Scientist: The surface this minibinder covers on its target, enamine/imine deaminase, is mostly a helix rich in charged side chains, with neighbouring strands and loops.

The target sequence is: MSKINRHGNNPVLSNAVEYHNFVFLAGVTADDLSQDVVGQTKQILARIDELLEVYGTDKTRLLQAQVWLKDIRDRDALNKEWVSWLPEGGAPVRACVEANMADPRHLVEIMITACR

The 93-residue starting binder is: GVRLNIGDRYIMTIEPLRNFDDELVLLIHVRKKGDEAFKRFTEEEKEEAKRLAVEEGRRYARERLGESEFKILLKLFHKDPKGAWIPERVEVQ

The predicted pose of the binder on its target:
């Protein structure tokens, strides 16, 4: 059976999982929650870049993204940052929906799957 | 992880992770304090940040984790005019 590699585990979740050449990252939120949706998105995307590098890949290899917004009316602002961050022609499949997240100050959360 | 004050000038955070090859990677973020946070790091400041990252990373790995081998991923942060933190990836030798 193919091995599943799990890193950053606790009883609830793994921060990263590898199976075959697929890399699954846990959802990412911003560290500085005093920022508006644009500022939180920039932090999240920078963190995703960092995690992808740690796990041996990069944003040219995205497969899937899930985006949660506290307020769906912020989707255009999120999309502007998202499109600017993506490599040309490299958008993953994506869902973007409204949700309450773990902290009421979370305005956005993004979960990424990529391949190596 | 740890958050360090480096004199009156810098705040450094160090977060340890293991990559899929089970190698230790230290994610090190550095930002300047006060009004200097709005200015990009100069080349001189980048060299200082690299040196500090190696020194503090080695101490953290040895003292907190019992490790002597690790990789560093260094990012420097400044604020844009709206107060958002903007990262800059910097290579460490």
């Amino acid at each position: 059976m193919s091995k599943i590699n799990r890193h950053g585990n606790n009883p609830v979740l793994s921060n990263a999982v590898e199976y075959h050449n697929f890399v699954f990252l846990a959802g990412v939120t911003a560290d500085d929650l005093s920022q508006d949706v644009v500022g939180q998105t920039k932090q999240i995307l920078a963190r995703i870049d960092e995690l992808l590098e740690v796990y041996g890949t990069d944003k040219t290899r995205l497969l899937q993204a899930q985006v949660w917004l506290k307020d769906i009316r912020d989707r255009d602002a999120l999309n502007k940052e998202w499109v600017s961050w993506l490599p040309e022609g490299g958008a993953p499949v994506r869902a973007c929906v409204e949700a309450n997240m773990a902290d009421p100050r979370h305005l956005v959360e993004i979960m990424i799957t990529a391949c190596r | 992880g740890v958050r360090l004050n480096i004199g009156d000038r810098y705040i450094m955070t160090i977060e340890p992770l293991r990559n899929f090859d089970d190698e230790l990677v230290l994610l090190i973020h550095v930002r300047k304090k006060g009004d200097e946070a709005f200015k990009r790091f100069t080349e001189e400041e980048k060299e200082e940040a690299k040196r500090l990252a190696v020194e503090e990373g080695r101490r953290y790995a040895r003292e907190r984790l019992g490790e002597s081998e690790f990789k560093i991923l260094l990012k420097l942060f400044h604020k844009d005019p709206k107060g958002a933190w903007i990262p800059e990836r910097v290579e460490v030798q």

How do they meet?

Colleague: Structures and outcomes alike are computed here, so each verdict comes from a prediction and not an assay. Along the target helix, binder D80, E15 and R89 form salt bridges with K42, R47 and E53, respectively. Binder L27, H29, L73 and K75 gather around target E50, while binder L17 and N19 rest against target V54. The binder's F20 reaches from a loop to a target patch that includes H7, E18, V23 and Y55. This is our initial working design.

Scientist: What happens to binding when the binder carries G83T/A84S?

Colleague: Predicted binding stays about level. Both changes put a hydroxyl group on the binder's fifth strand. G83's backbone hydrogen bond to target Q35 gives way to a glancing contact, and S84 only brushes target Q35 and G39. That hydrogen bond may therefore contribute little. The working design stays as it is.

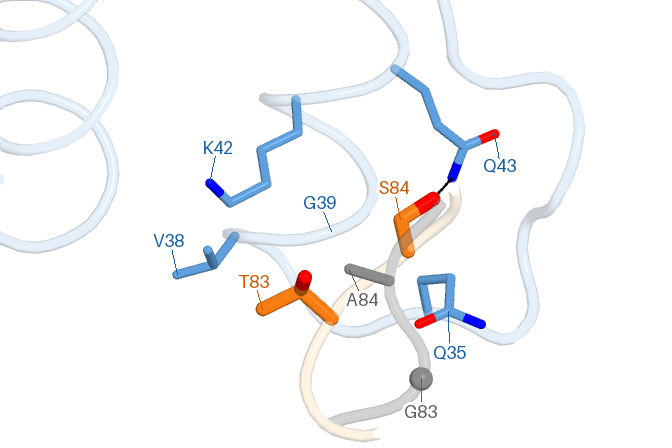
G83T/A84S is shown near target Q35, G39 and K42, with old side chains gray, new ones orange and target residues blue. Dashes in these pictures mark polar contacts in a single prediction; some don't hold up in repeat predictions, and the text doesn't count them.

Scientist: Where does E15Q/H29Q land relative to the working design?

Colleague: Far below it in the prediction. Binder E15, on the second strand, pairs with target R47, and binder H29, on the third, hydrogen-bonds to target E50. Glutamine can hydrogen-bond too, but lacks both the glutamate's charge and the histidine's ring. The variant cannot be placed reliably on the target, and either loss could be responsible.

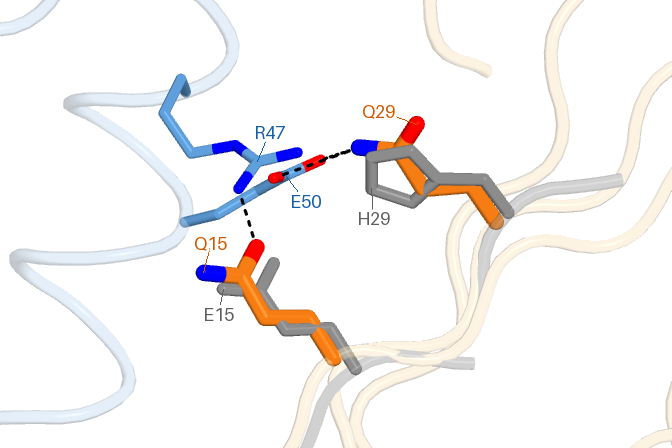
E15Q/H29Q is shown with target R47 and E50.

Scientist: With F20R/H29L, is binding tightened or loosened?

Colleague: Greatly loosened, by the look of the prediction. The aromatic ring in the binder's loop becomes a flexible, positive side chain, and leucine at 29 cannot supply histidine's hydrogen bond to target E50. No dependable arrangement emerges, and this step alone cannot separate the two effects.

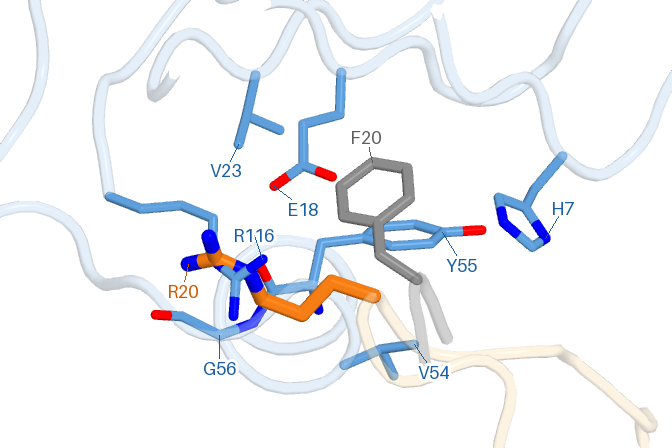
F20R is laid onto the earlier design's pose, near target H7, E18, Y55 and R116.

Scientist: Can you tell me whether E15S/R18Q/K82R damages the interface?

Colleague: Yes, binding is expected to suffer badly. Serine is short and uncharged, so it cannot reproduce E15's salt bridge to target R47. Binder R18 bonds to target H7 through its backbone, which glutamine could in principle also do, and binder K82, in a loop, only grazes target Q35. That makes E15S the natural suspect, but there is no trustworthy complex in which to check.

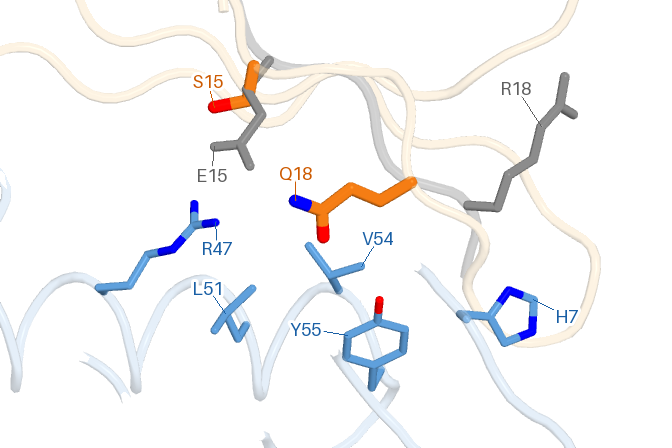
E15S and R18Q are laid onto the earlier design's pose, with target H7, R47 and V54.

Scientist: What happens with R18F/F20Q/L27F?

Colleague: Predicted binding deteriorates sharply. The binder gives up the ring lying against target H7 and Y55, and gains rings at 18 and at 27, where leucine meets target E50. Lost contact in the loop or crowding near E50 could each matter, though the variant's position is too uncertain to say.

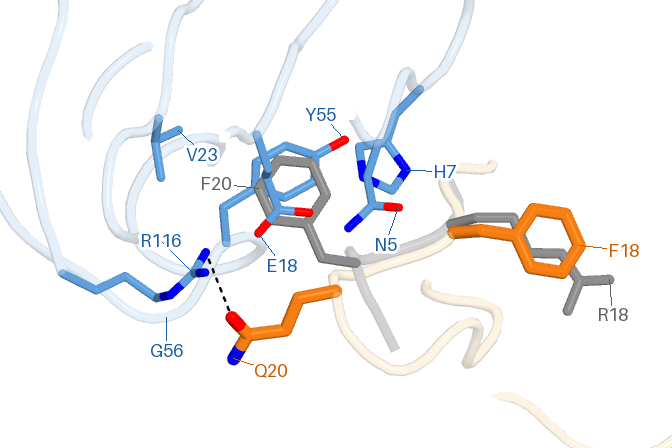
R18F and F20Q are shown with target H7, E18 and Y55.

Scientist: How does E15D/G83S compare with the working design?

Colleague: It is predicted to fall far below, with no well-defined fit. Aspartate keeps the negative charge but is a carbon shorter, and may not reach target R47 as well. Serine adds a side chain where the binder's backbone bonds to target Q35. Since threonine is tolerated there in the first step, I suspect the shortened acid more.

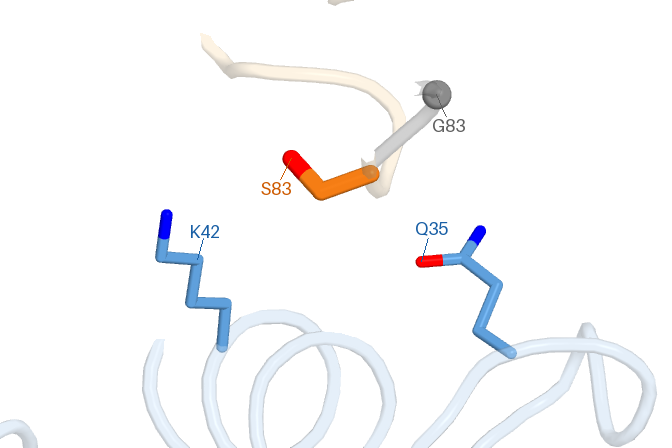
G83S is shown with target Q35 and K42.

Scientist: Does F20Y/D80F tighten or loosen binding?

Colleague: It loosens modelled binding greatly. Tyrosine adds a hydroxyl to a ring already surrounded by target residues, and phenylalanine at 80, on the fourth strand, removes the acid that pairs with target K42. Either might explain why the binder no longer settles convincingly.

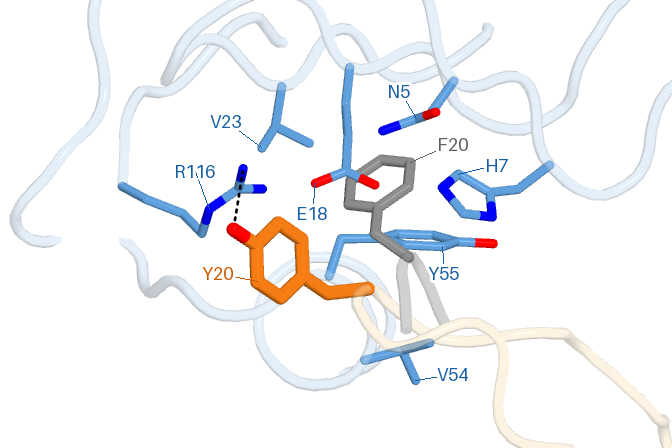
F20Y is shown with target H7, E18, V23 and Y55.

Scientist: Does L27A/K82R/P87R harm the interface?

Colleague: Yes, predicted binding suffers, though the binder still docks. Its new R87, on the fifth strand, lies against target A46 and forms a salt bridge with target D49, but also comes near the target's positive K59. Binder R82 just skims target V38. The smaller A27 still touches target E50, yet binder H29 and L73 lose their close fit against that glutamate, and binder E15 ends up near its like charge. These costs seem to outweigh the new bridge. The starting sequence remains the working design.

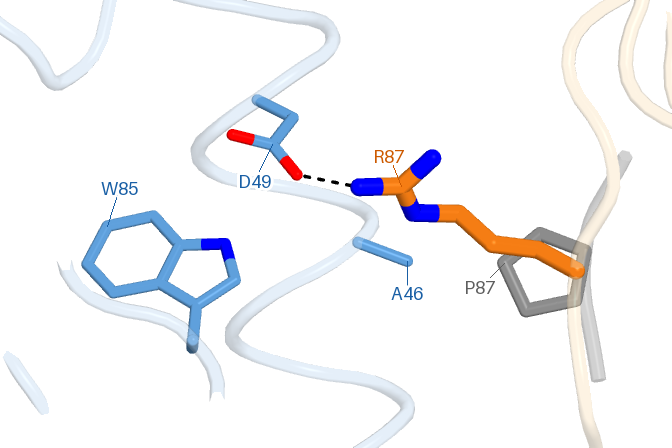
P87R is shown with target A46 and D49.

Scientist: What happens when the binder carries F20R alone?

Colleague: Predicted binding improves. Arginine trades phenylalanine's broad contact for a salt bridge with target E18, while still leaning on target Y55. It also lies against target R116, whose like charge is apparently tolerable. Elsewhere, binder W85 gains contact and a hydrogen bond with target D32, and binder A84 meets target K42, so the benefit may extend beyond the loop. F20R enters the working design. This also points to H29L as the trouble in the earlier F20R/H29L pair.

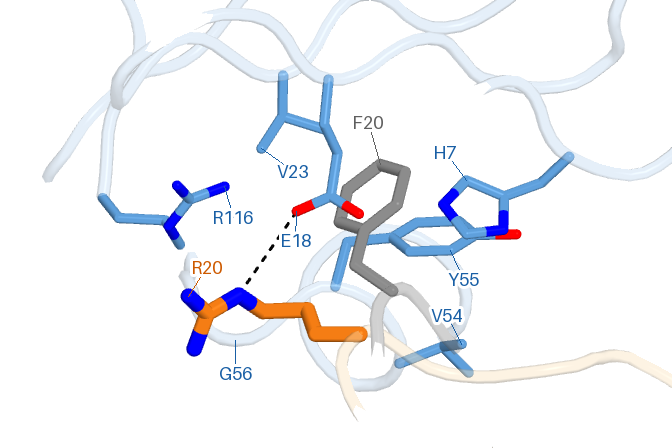
F20R is shown with target E18, Y55 and R116.

Scientist: Where does E45D/S68D/K75N land relative to that design?

Colleague: Above it, as computed. Binder K75, on the fourth strand, lies against target E50 and bonds to the backbone of target A46. The shorter asparagine instead hydrogen-bonds to E50 itself. Binder R20 also settles against target E18. Binder positions 45, in a helix, and 68, in a loop, have no lasting target contact before or after, so K75N is the likeliest contributor, although it is not isolated. All three changes carry forward.

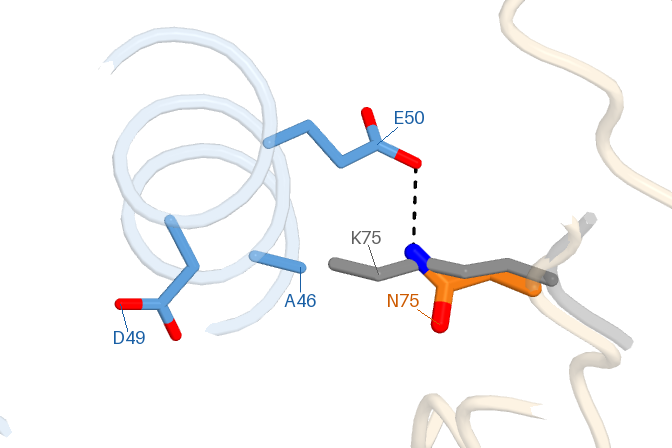
K75N is shown with target A46, D49 and E50.

Scientist: With R31G/R89Y, is binding tighter or looser?

Colleague: Much looser, going by the prediction, which yields no reliable docking. Tyrosine cannot replace the charge that pairs binder R89 with target E53. Binder R31 has only marginal contact with target D31, D32 and Q43, but a flexible glycine there could unsettle the binder's third strand.

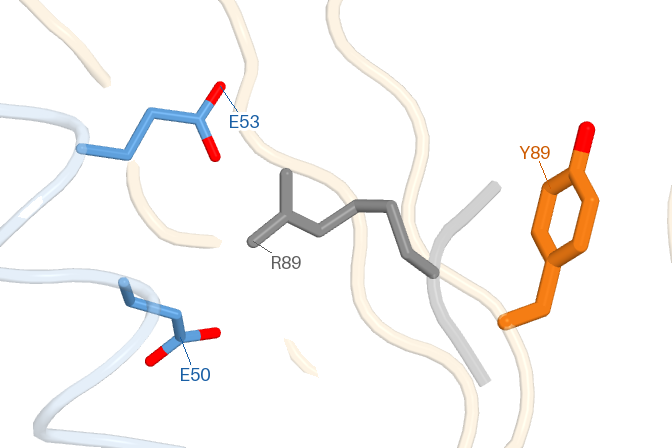
R89Y is laid onto the earlier design's pose, beside target E50 and E53.

Scientist: Would E15W damage the interface?

Colleague: Yes, expected binding suffers severely. A bulky, neutral ring replaces the acid facing target R47, and this alone leaves the binder without a credible placement. Bulk may contribute, but the poor variants containing glutamine, serine and aspartate here also fit a need for glutamate's combination of charge and reach.

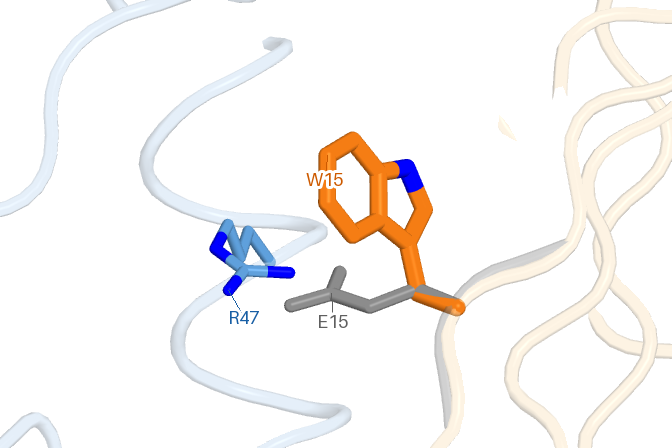
E15W is laid onto the earlier design's pose, beside target R47.

Scientist: What does N19M/R20Y/R31K do to binding?

Colleague: It deteriorates steeply in the prediction. Tyrosine removes the binder's charge opposite target E18, methionine changes the side chain resting on target V54, and lysine keeps a positive charge at binder position 31. The lost salt bridge is a plausible cause, but the new contacts are too uncertain to establish it.

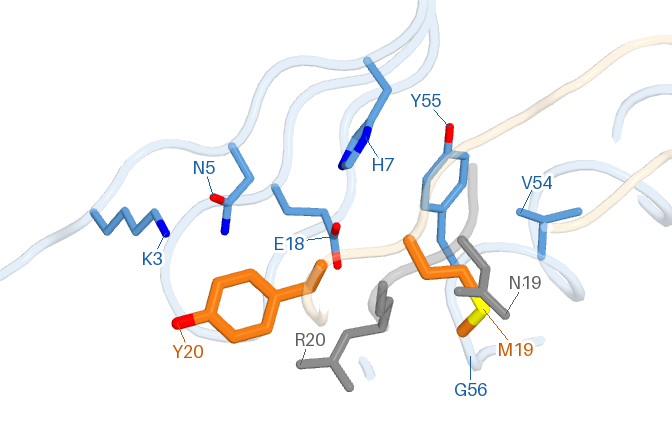
N19M and R20Y are shown with target E18, V54 and Y55.

Scientist: Where does R20W/V25W/H29V stand against the working design?

Colleague: Far below it, with no clear binding arrangement predicted. The side chains that bond to target E18 and E50 both become hydrophobic, and a large tryptophan replaces binder V25, which only brushes target V54 from the third strand. Lost polar partners and added bulk could both be involved.

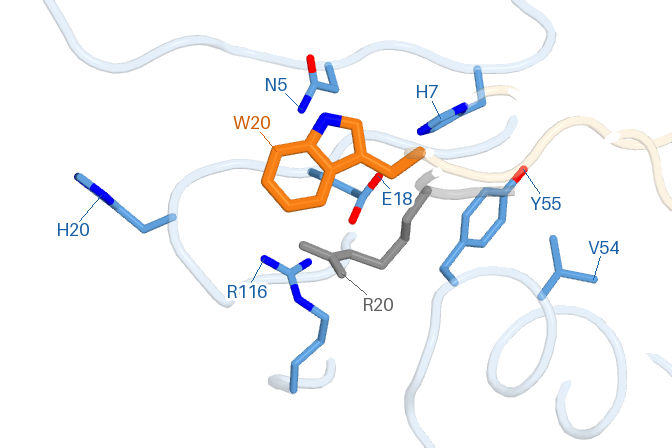
R20W is laid onto the earlier design's pose, near target E18, Y55 and R116.

Scientist: Is binding tightened or loosened by R20A/K79E?

Colleague: Loosened a great deal, as modelled. Alanine offers neither arginine's charge for target E18 nor its length against target Y55. K79E reverses a charge on the fourth strand that has only faint contact with target Q35. I lean toward R20A as the cause, though the variant has no dependable structure on the target. The working design is unchanged.

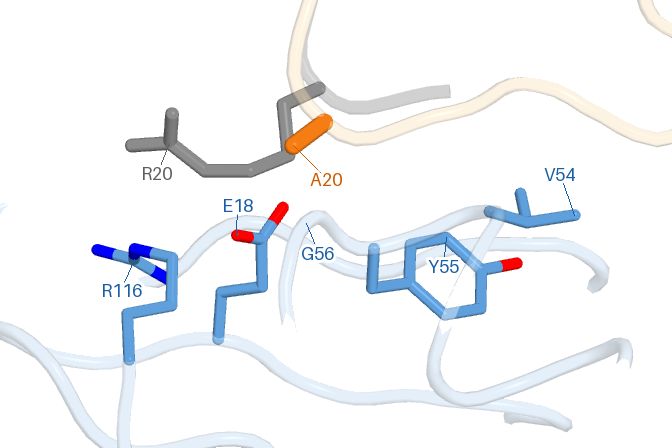
R20A is laid onto the earlier design's pose, with target E18, Y55 and R116.

Scientist: Can you tell me whether I72V/I86T damages the interface?

Colleague: No, it is predicted to benefit binding. On the fifth strand, binder I86 simply rests against target K42, whereas threonine, similarly branched but bearing a hydroxyl, hydrogen-bonds to it. Binder A84 loses contact with that lysine, but binder D80 regains the salt bridge to it seen at the start. Binder L73 returns to target E50, and binder F77 meets target A46. Position 72, on the binder's fourth strand, has no persistent target contact either way. I86T thus offers the more direct explanation, though I72V could help by adjusting the fold. Both are kept.

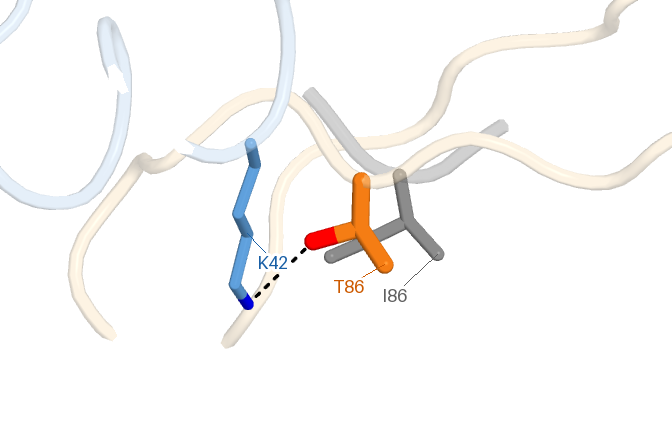
I86T is shown with target K42.

Scientist: Which design is best overall?

Colleague: The one carrying F20R/E45D/S68D/I72V/K75N/I86T. Its predicted binding is far better than the starting design's, and its interface is modelled with confidence.

Its sequence is: GVRLNIGDRYIMTIEPLRNRDDELVLLIHVRKKGDEAFKRFTEEDKEEAKRLAVEEGRRYARERLGEDEFKVLLNLFHKDPKGAWTPERVEVQ

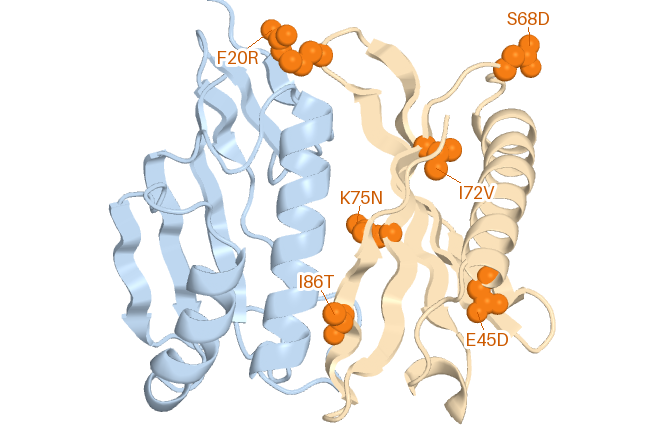
The whole final complex is shown with the target pale blue, the binder pale orange and the side chains that differ from the start as orange spheres.

Scientist: So what does this target want from a binder?

Colleague: The predictions favor well-placed partners for its charged side chains. The clearest evidence, from single changes, supports binder glutamate at 15 for target R47 and arginine at 20 for target E18. Around target E50, they favor hydrogen bonds from binder H29 and N75, flanked by the leucines at 27 and 73. With less certainty, because the changes come in groups, they favor binder D80 and a hydroxyl at 86 for target K42, and binder R89 for target E53. Binder L17 against target V54, F77 and P87 against target A46, and W85 against target D32 and Q35 complete the modelled surface, though none is varied alone.

The predictions argue against shortening or neutralizing binder E15, replacing the polar side chains at 20, 29, 80 or 89 with hydrophobic or aromatic ones, and adding a salt bridge while giving up the close fit around target E50.